# Designing a Binder for a Bacterial Thymidylate Kinase

The target is thymidylate kinase from an unclassified member of the Acidobacteriota.

Target sequence: MENSLKYPGKLITLEGLDGCGKSTQVALEAERLRHSGFPVTVTREPGGTAVGQQVRDIVLHAERDAVTPLAELALMFAARAEHIEQVILPALRAGELVLCDRFTDSSVAYQGYGRGIPWEVIGSLENLLCQGVRPDLTVILEIDPATGVIRTGHRNRAASESATRFEQEGIEFFDRVRQGYREIARREPDRVRLVNGQGSIAEVHERVQQVVDEFLKAAGKRAVSQFEQGADFP

Starting binder: SREELAEEAQRALEEESDPDELAEVFERLVDELEDDDDLSERDRKVLRALRKAFDKFPKSSKVLRAIVVVARFILKRQIRRR

Co-folded model of the target and the binder:
């Protein structure tokens, strides 16, 4: 029941298990929305800010022993705060649609439901660092956990130190995360939509675009035809 | 006392405290915890990671607030273990 900041833009986030196709769907949806005349910023977490990269480097350089979930959570929220200030808020204030691959729901799903970190800590970090920025719509792409484990192995090799532990978490961890996403959707059905992420890229995108279009219609956002000037501004 | 330190940390987090105040609170939290013979090795690893973040970003309010939250959480957990 928390109030969100009011701004002319909208924050749309994509969530789901690793390997669910979020980045592909973000790219397709961004292209579609831009061709429809919406100004769109595409971003992701962990973000591409200089501070965010330095935070990730600290986590990686501490990898002789595992970075604990609490330390990782703190550092990820600090990076998130920078990402909000430098990328997300400016775009929202400019009236853009922001499509973000992962946001605070990832922390709730993975660190909360997956790792058992108490809600008190996650809530404190969000309240203190996110400036009241909440997703206006979250699309969760649901896949089976076995698919997520396989795709995580490939992605985590690029990050090297977390790949082994993530691969060793096994299906039980990813099932807890999946159930966490289901609970997030149950608790906030007006903001969060579960979408079947199984099927071809085109089939999944059709489901994503339908949800996004319903959201934009309800929010009063209108696409501008590229053959018309911006006559819908008054 | 530990309880007073935890409350001081909460007030610093709730106010728009400058980085020097947050840094001082962080250092006091970590010092108190490092002196705790009952602190788990897992929590000692957390404190080391928080110190590395502190050393890298000593003036970042965002980093300082995050690491104070976690250090305070660990302190409160140690208080409850009595």
């Amino acid at each position: 029941m928390e109030n969100s900041l009011k701004y002319p833009g909208k924050l749309i986030t994509l969530e789901g298990l690793d390997g669910c196709g979020k980045s592909t769907q973000v790219a397709l949806e961004a292209e579609r929305l831009r061709h429809s005349g919406f100004p769109v910023t595409v971003t992701r977490e962990p973000g591409g800010t200089a501070v965010g990269q330095q935070v990730r480097d600290i986590v990686l350089h501490a990898e002789r022993d595992a970075v604990t979930p609490l330390a990782e959570l703190a550092l990820m929220f600090a990076a998130r705060a920078e990402h909000i200030e430098q990328v997300i808020l400016p775009a929202l204030r400019a009236g853009e649609l922001v499509l973000c691959d992962r946001f605070t729901d990832s922390s709730v799903a993975y660190q909360g439901y997956g790792r058992g970190i108490p809600w008190e800590v996650i809530g404190s970090l969000e309240n203190l660092l996110c400036q009241g920025v909440r997703p206006d719509l979250t699309v969760i792409l649901e896949i089976d956990p076995a698919t997520g484990v396989i795709r995580t192995g490939h992605r985590n090799r690029a990050a090297s130190e977390s790949a082994t532990r993530f691969e060793q978490e096994g299906i039980e961890f990813f099932d807890r995360v999946r159930q966490g996403y289901r609970e997030i959707a149950r608790r906030e059905p007006d903001r969060v939509r579960l979408v079947n992420g199984q099927g071809s890229i085109a089939e999944v995108h059709e489901r994503v675009q339908q949800v996004v279009d319903e959201f934009l219609k309800a929010a009063g956002k209108r696409a501008v035809s590229q053959f018309e000037q911006g006559a819908d501004f008054p | 006392s530990r309880e007073e330190l935890a409350e001081e940390a909460q007030r610093a987090l709730e106010e728009e405290s400058d980085p020097d105040e947050l840094a001082e609170v962080f250092e006091r939290l970590v010092d108190e915890l490092e002196d705790d013979d009952d602190l788990s090795e897992r929590d000692r690893k957390v404190l080391r990671a928080l110190r590395k973040a502190f050393d890298k970003f000593p003036k970042s309010s965002k980093v300082l607030r995050a690491i104070v939250v976690v250090a305070r959480f660990i302190l409160k957990r140690q208080i409850r273990r009595r």

Every structure and every effect on binding described here is computed, judged from how a structure prediction model scored the interface, and none was measured.

## 1. Helix 3 and the start of helix 4

The first variant carried four swaps. On the binder's helix 3, Lys45 to Arg replaced a side chain grazing the target's Asp65 and Thr68, Leu50 to Phe one resting on Ala71, and Ala53 to Phe one just reaching Ile58 and Leu75. On helix 4, Lys62 to Ser removed salt bridges to Glu82 and Glu85.

Predicted binding was greatly improved, and all four swaps entered the template. Phe50 now covered Ala71 and Ala74, Phe53 covered Ala71 and Leu75, and Ser62 hydrogen-bonded to Glu82. The larger aromatic surface probably helped, though the swaps were not separated.

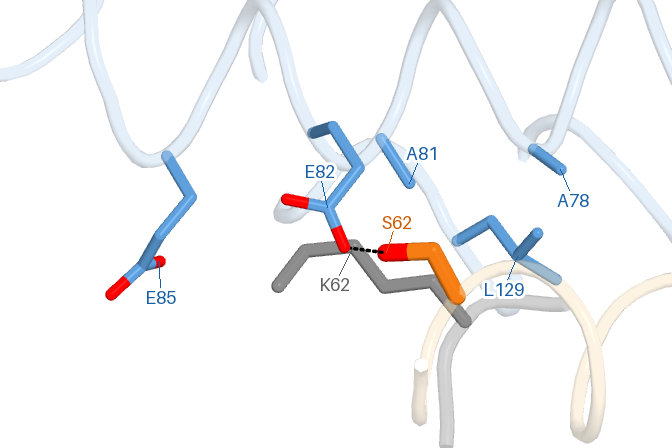
Lys62 to Ser near the target's Ala78, Glu82 and Glu85, with the old side chain in gray, the new one in orange and target residues in blue. Only one of the repeated predictions is pictured each time, with dashes for its possible hydrogen bonds; the description keeps to bonds found in a majority of the models.

## 2. Charges along helix 4

Here Gln10 to His changed a helix 1 residue lightly touching the target's Leu128. On helix 4, Lys76 to Val and Arg80 to Tyr replaced two salt bridges to Glu120, and Arg77 to Leu a side chain brushing Leu70.

Predicted binding was greatly reduced, and the template stood. The model could not settle on how this variant docks, so there are no new contacts to read. Removing two positive charges that faced Glu120 is a likely contributor.

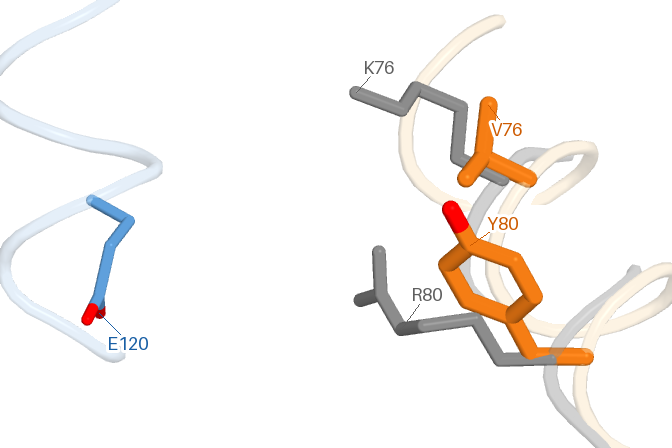
Lys76 to Val and Arg80 to Tyr, beside the target's Glu120.

## 3. One extra carbon at position 70

Val70 to Ile was tried alone. In the template, Val70 sat mid-helix 4 against the target's Leu70, Ala74 and Leu125.

The swap reduced predicted binding, so Val70 stayed. Ile70 kept those contacts and added Leu73, but the binder's Lys76 lost its salt bridge to Glu120. The extra bulk may fit poorly here.

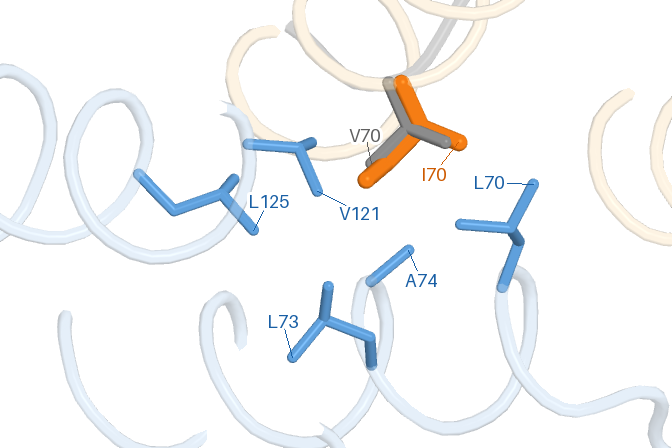
Val70 to Ile, among the target's Leu70, Leu73, Ala74 and Leu125.

## 4. A hydroxyl at position 66

Ala66 to Ser was another single swap on helix 4, where Ala66 lay against the target's Ala74 and Ala78.

Predicted binding was again reduced, and Ala66 was kept. Ser66 hydrogen-bonded to the backbone of Ala74, yet nearby contacts thinned: Phe53 left Ala71, Val63 left Ala78 and Val69 left Ser124. A polar group may simply suit this largely nonpolar patch less well.

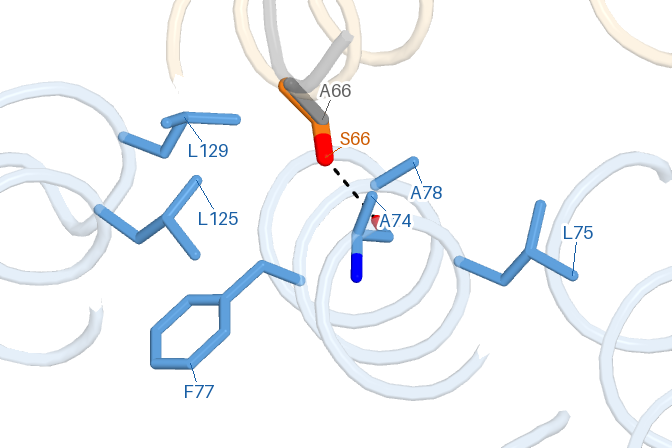
Ala66 to Ser, facing the target's Ala74 and Ala78.

## 5. Two aromatics and two arginines

Phe57 to Trp altered the loop after helix 3, where Phe57 covered the target's Val51 and Gln54. On helix 4, Phe73 to His replaced a ring touching Leu70, Pro118, Glu120 and Val121, Arg77 to Ile a side chain near Leu70, and Arg80 to Glu a salt bridge to Glu120.

Predicted binding was greatly reduced, and none of the four was kept. Trp57 held its contacts and gained a hydrogen bond to Gln54, but His73 retained only Val121. The salt bridges from positions 76 and 80 both disappeared. Placing Glu80 near Glu120 probably added repulsion, though the swaps cannot be ranked.

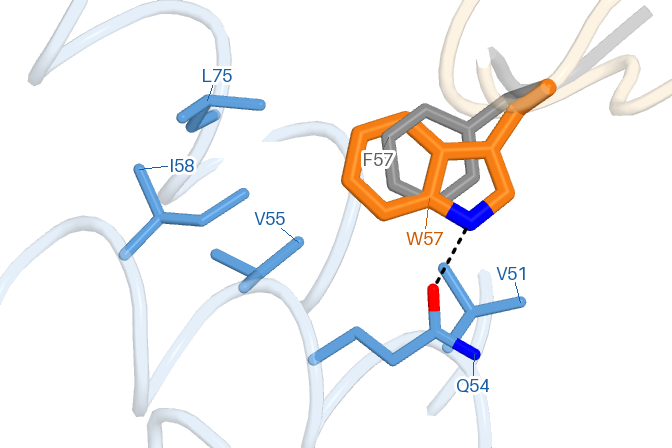
Phe57 to Trp, over the target's Val51, Gln54 and Ile58.

## 6. Reversing a charge at position 42

Arg42 to Glu was made alone on helix 3, where Arg42 made only slight contact with the target's Thr68.

Predicted binding improved, and Glu42 joined the template. The new side chain made light contact with both Thr68 and Pro69, a change too small to explain the gain.

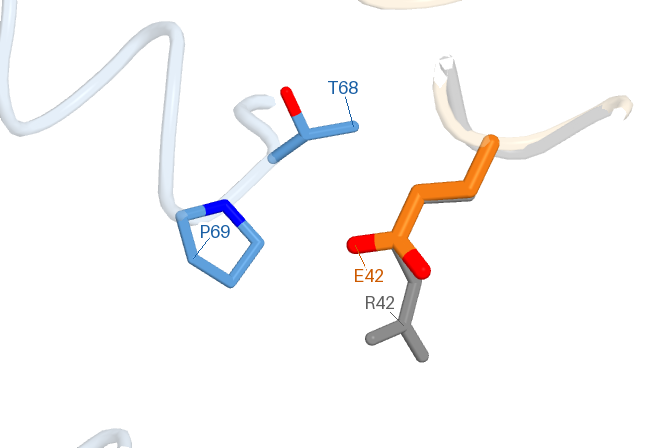
Arg42 to Glu, near the target's Thr68 and Pro69.

## 7. Four conservative-looking changes

Gln10 to Arg altered the light helix 1 contact with the target's Leu128. Arg45 to Lys replaced a side chain on Thr68 that also hydrogen-bonded to the backbone of Asp65. Ser60 to Asn changed a loop residue hydrogen-bonded to Glu82, and Phe73 to Leu removed the ring touching Leu70, Pro118, Glu120 and Val121.

The result was a large drop in predicted binding, and the template did not change. Asn60 kept its hydrogen bond and Lys45 stayed on Thr68 but lost the bond to Asp65, while Leu73 reached only Val121. Lost aromatic surface at position 73 may have contributed, but the swaps came together.

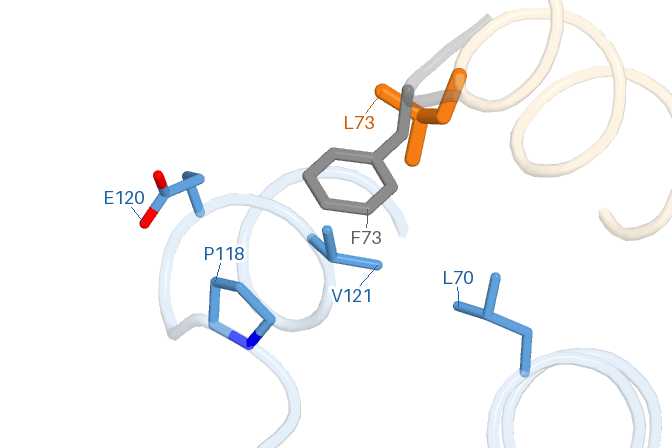
Phe73 to Leu, by the target's Leu70, Pro118, Glu120 and Val121.

## 8. Position 42 without a charge

Glu42 to Asn tested the recently changed helix 3 position by itself. Glu42 touched the target's Thr68 and Pro69 only lightly.

Predicted binding was greatly reduced, so Glu42 remained. Asn42 still grazed Thr68 but not Pro69, and the binder's Lys56 and Phe57 both lost Ile58. Those contacts do not reveal why so small a swap weighed so much.

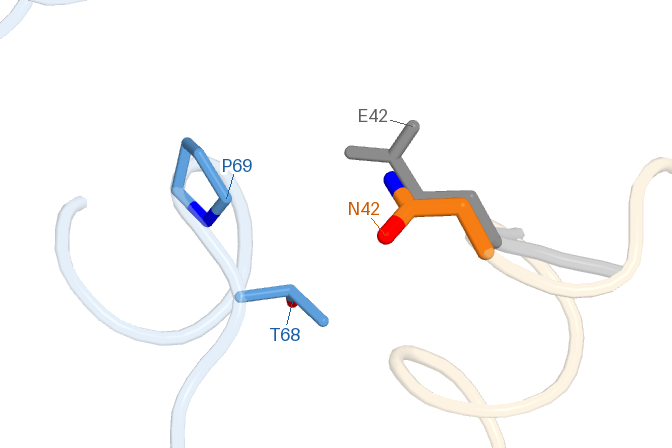
Glu42 to Asn, by the target's Thr68 and Pro69.

## 9. Helices 3 and 4 together

Glu42 to Lys changed the light contact with the target's Thr68 and Pro69, and Phe53 to Ile the ring on Ala71 and Leu75. On helix 4, Val70 to Thr altered the side chain against Leu70, Ala74 and Leu125, and Arg77 to Phe the one near Leu70.

Predicted binding fell greatly, and all four swaps were dropped. No reliable docked arrangement emerged to show what failed. A polar Thr70 facing nonpolar residues could be part of it, but nothing here isolates it.

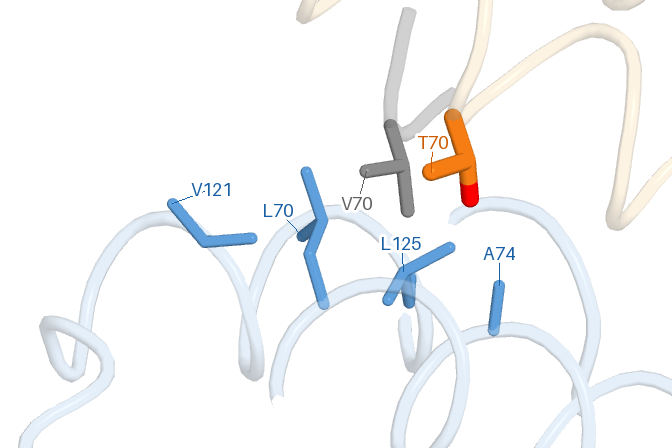
Val70 to Thr, among the target's Leu70, Ala74 and Leu125.

## 10. An acid at position 73

Phe73 to Glu was tested alone, replacing the helix 4 ring that touched the target's Leu70, Pro118, Glu120 and Val121.

Predicted binding was greatly reduced, and Phe73 stayed. Glu73 kept Val121 and hydrogen-bonded to Ser124, but the other contacts went, as did the binder's Arg80 salt bridge to Glu120. A negative charge close to Glu120, in place of a nonpolar ring, is a plausible cause.

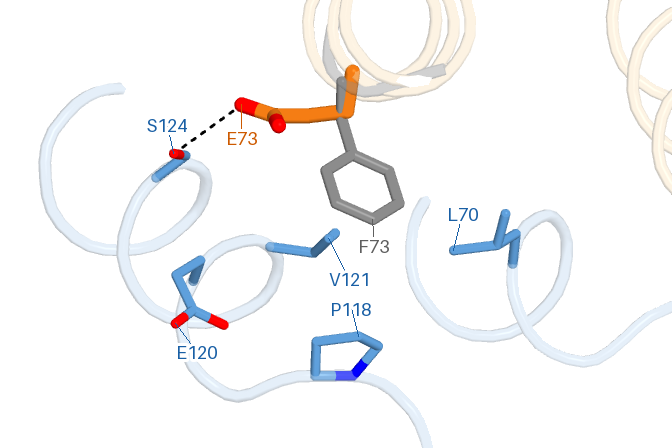
Phe73 to Glu, near the target's Leu70, Pro118, Glu120, Val121 and Ser124.

## 11. A ring at position 70

Val70 to His replaced, on its own, the side chain nestled against the target's Leu70, Ala74 and Leu125.

The variant's predicted binding was greatly reduced, so Val70 was retained. The model gave no dependable placement on the target, leaving the new contacts unknown. His is both larger and more polar than Val, and either property could be unwelcome among these nonpolar neighbors.

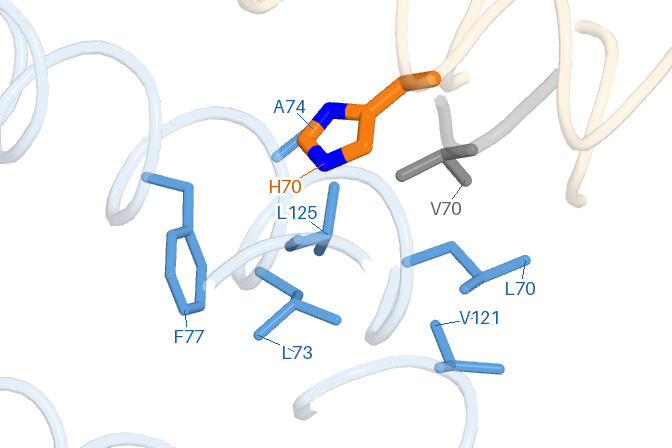
Val70 to His, beside the target's Leu70, Ala74 and Leu125.

## 12. Valine or threonine at position 46

Val46 to Thr was a single swap on helix 3, where Val46 lay against the target's Thr68 and Leu70.

Predicted binding improved, and Thr46 was carried forward. It formed a hydrogen bond to Thr68, and the binder's Glu42 now made firmer contact with that same residue. A polar side chain probably suits Thr68 better.

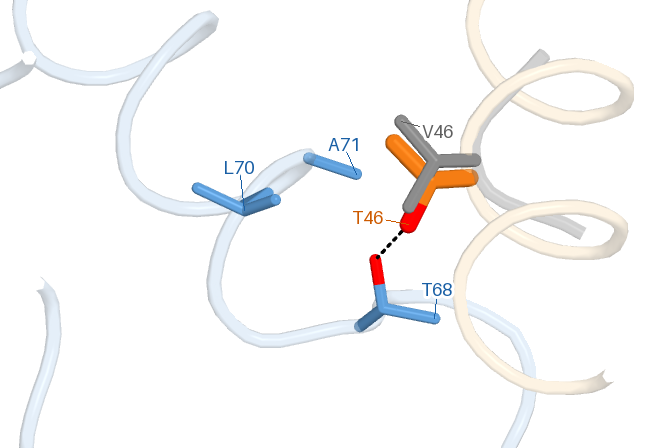
Val46 to Thr, near the target's Thr68, Leu70 and Ala71.

## 13. Extra bulk at position 74

Ile74 to Tyr was made alone toward the end of helix 4, where Ile74 touched the target's Leu70.

Predicted binding was greatly reduced, and Ile74 stayed. Tyr74 still met Leu70, but the binder's Phe73 lost that residue and Val70 lost Ala74. The larger side chain may have disturbed its neighbors.

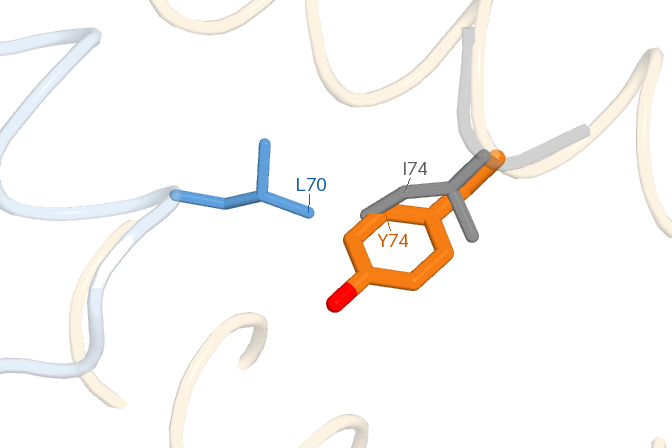
Ile74 to Tyr, against the target's Leu70.

## 14. A short side chain at position 45

Arg45 to Ser shortened a helix 3 side chain resting on the target's Thr68.

Predicted binding was essentially unchanged, and the template kept Arg45. Ser45 only skimmed Thr68, which suggests that the longer side chain's contact contributed little.

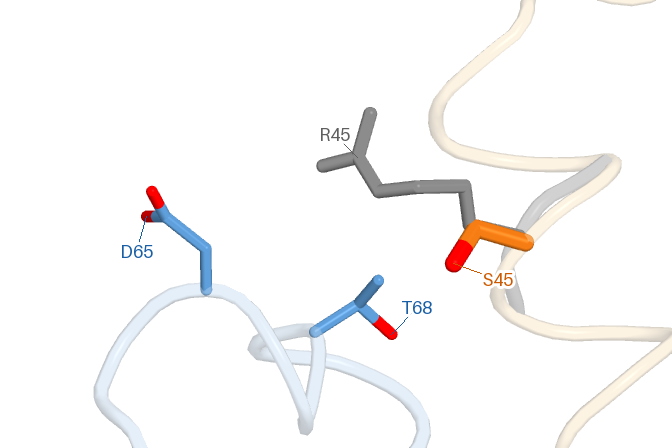
Arg45 to Ser, by the target's Asp65 and Thr68.

## 15. Three methionines and a tyrosine

Thr46 to Tyr replaced the hydrogen bond to the target's Thr68. On helix 4, Ser62 to Met changed a residue bonded to Glu82 and touching Ala78, Arg65 to Met one bonded to the backbone of Leu128 and lying on Leu129, and Val69 to Met one against Ser124 and Leu125.

Predicted binding dropped greatly, and the template was unchanged. With no trustworthy docked model, the contacts cannot assign blame. Three polar side chains were lost at once, which may have cost hydrogen bonds.

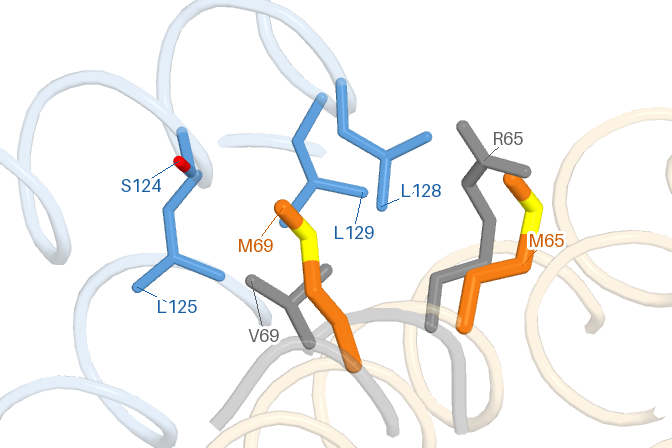
Arg65 to Met and Val69 to Met, near the target's Ser124, Leu125, Leu128 and Leu129.

## 16. Smaller side chains, and a glutamine

Thr46 to Val gave up the hydrogen bond to the target's Thr68. Phe50 to Leu and Phe53 to Ala trimmed the rings over Ala71, Ala74 and Leu75, while Phe73 to Gln replaced the ring at Leu70, Pro118, Glu120 and Val121.

Predicted binding was greatly reduced, and every swap was discarded. The variant's position on the target was too uncertain to interpret. Losing three aromatic rings together is a reasonable suspect.

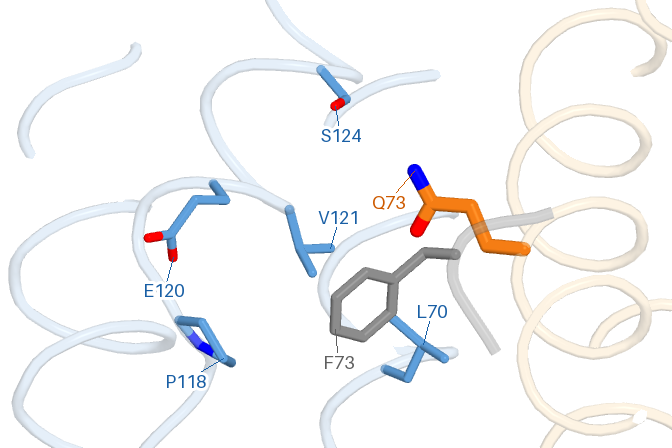
Phe73 to Gln, by the target's Leu70, Pro118, Glu120 and Val121.

## 17. Four changes of shape

Thr46 to Asn altered the residue bonded to the target's Thr68, and Phe53 to Ile the ring on Ala71 and Leu75. Ala66 to Thr enlarged the residue against Ala74 and Ala78, and Phe73 to Trp the ring touching Leu70, Pro118, Glu120 and Val121.

Predicted binding was reduced, and none was adopted. Yet Asn46 kept its bond, Ile53 and Trp73 kept their contacts, and Thr66 gained several, including a hydrogen bond to the backbone of Ala74. The losses were elsewhere: Glu42 and Arg45 left Thr68, and Phe50 left Ala74. The contacts do not settle which swap was responsible.

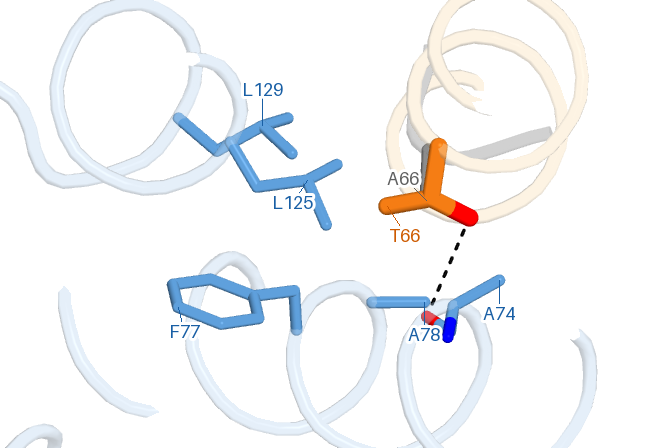
Ala66 to Thr, among the target's Ala74, Phe77, Ala78, Leu125 and Leu129.

## 18. A trim at position 67

Ile67 to Val shortened, by itself, a helix 4 side chain that barely met the target's Ala74.

Predicted binding was about the same, and Ile67 remained. Val67 no longer reached the target consistently, in keeping with a position at the interface's margin.

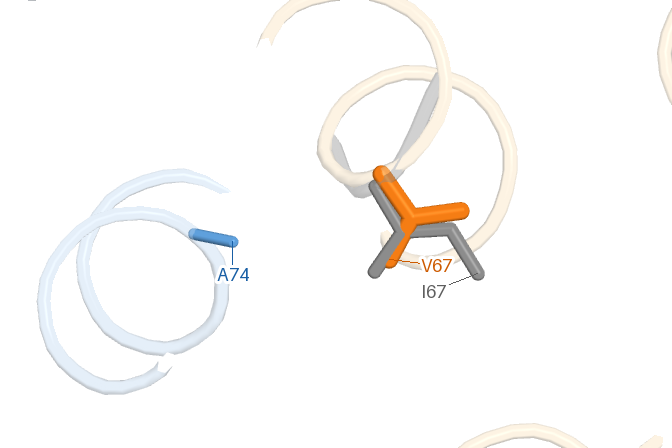
Ile67 to Val, near the target's Ala74.

## The final design

The best design was the one that gained Thr46. It also carries Glu42, Arg45, Phe50, Phe53 and Ser62, and its predicted binding is far better than the starting binder's.

Final binder: SREELAEEAQRALEEESDPDELAEVFERLVDELEDDDDLSEEDRRTLRAFRKFFDKFPKSSSVLRAIVVVARFILKRQIRRR

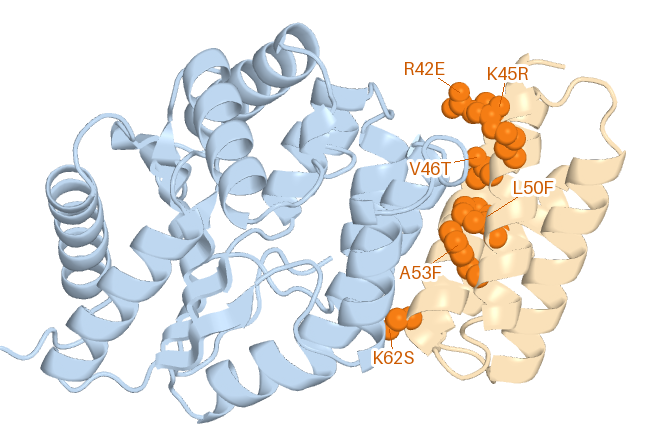
The whole final complex, with the target in pale blue, the binder in pale orange and the side chains changed from the start as orange spheres.

## What this target wants from a binder

The predictions favor a nonpolar binder face against the target's Leu70, Ala71, Ala74, Leu75 and Leu125. Phe50 and Phe53 arrived with the largest gain, though never tested apart. Position 70 favors compact, nonpolar Val: Ile was worse and His much worse. Ala66 outscored Ser, and Ile74 far outscored Tyr.

Phe73 bridges this face and Glu120. Glu there was strongly disfavored; His, Leu, Gln and Trp also lost, but only in combinations. Lys76 and Arg80 offer positive charge to Glu120, and variants replacing them fared badly, again alongside other swaps.

Near Thr68, Thr46 was favored over Val, and Glu42 over Arg and Asn for reasons the contacts leave open. Ser62 suits Glu82 in the final model, although its own effect is unproven. Positions 45 and 67 tolerated a smaller side chain.

What to avoid, on these predictions, is acid beside Glu120, and added bulk or polarity where the binder's helix 4 meets the nonpolar face.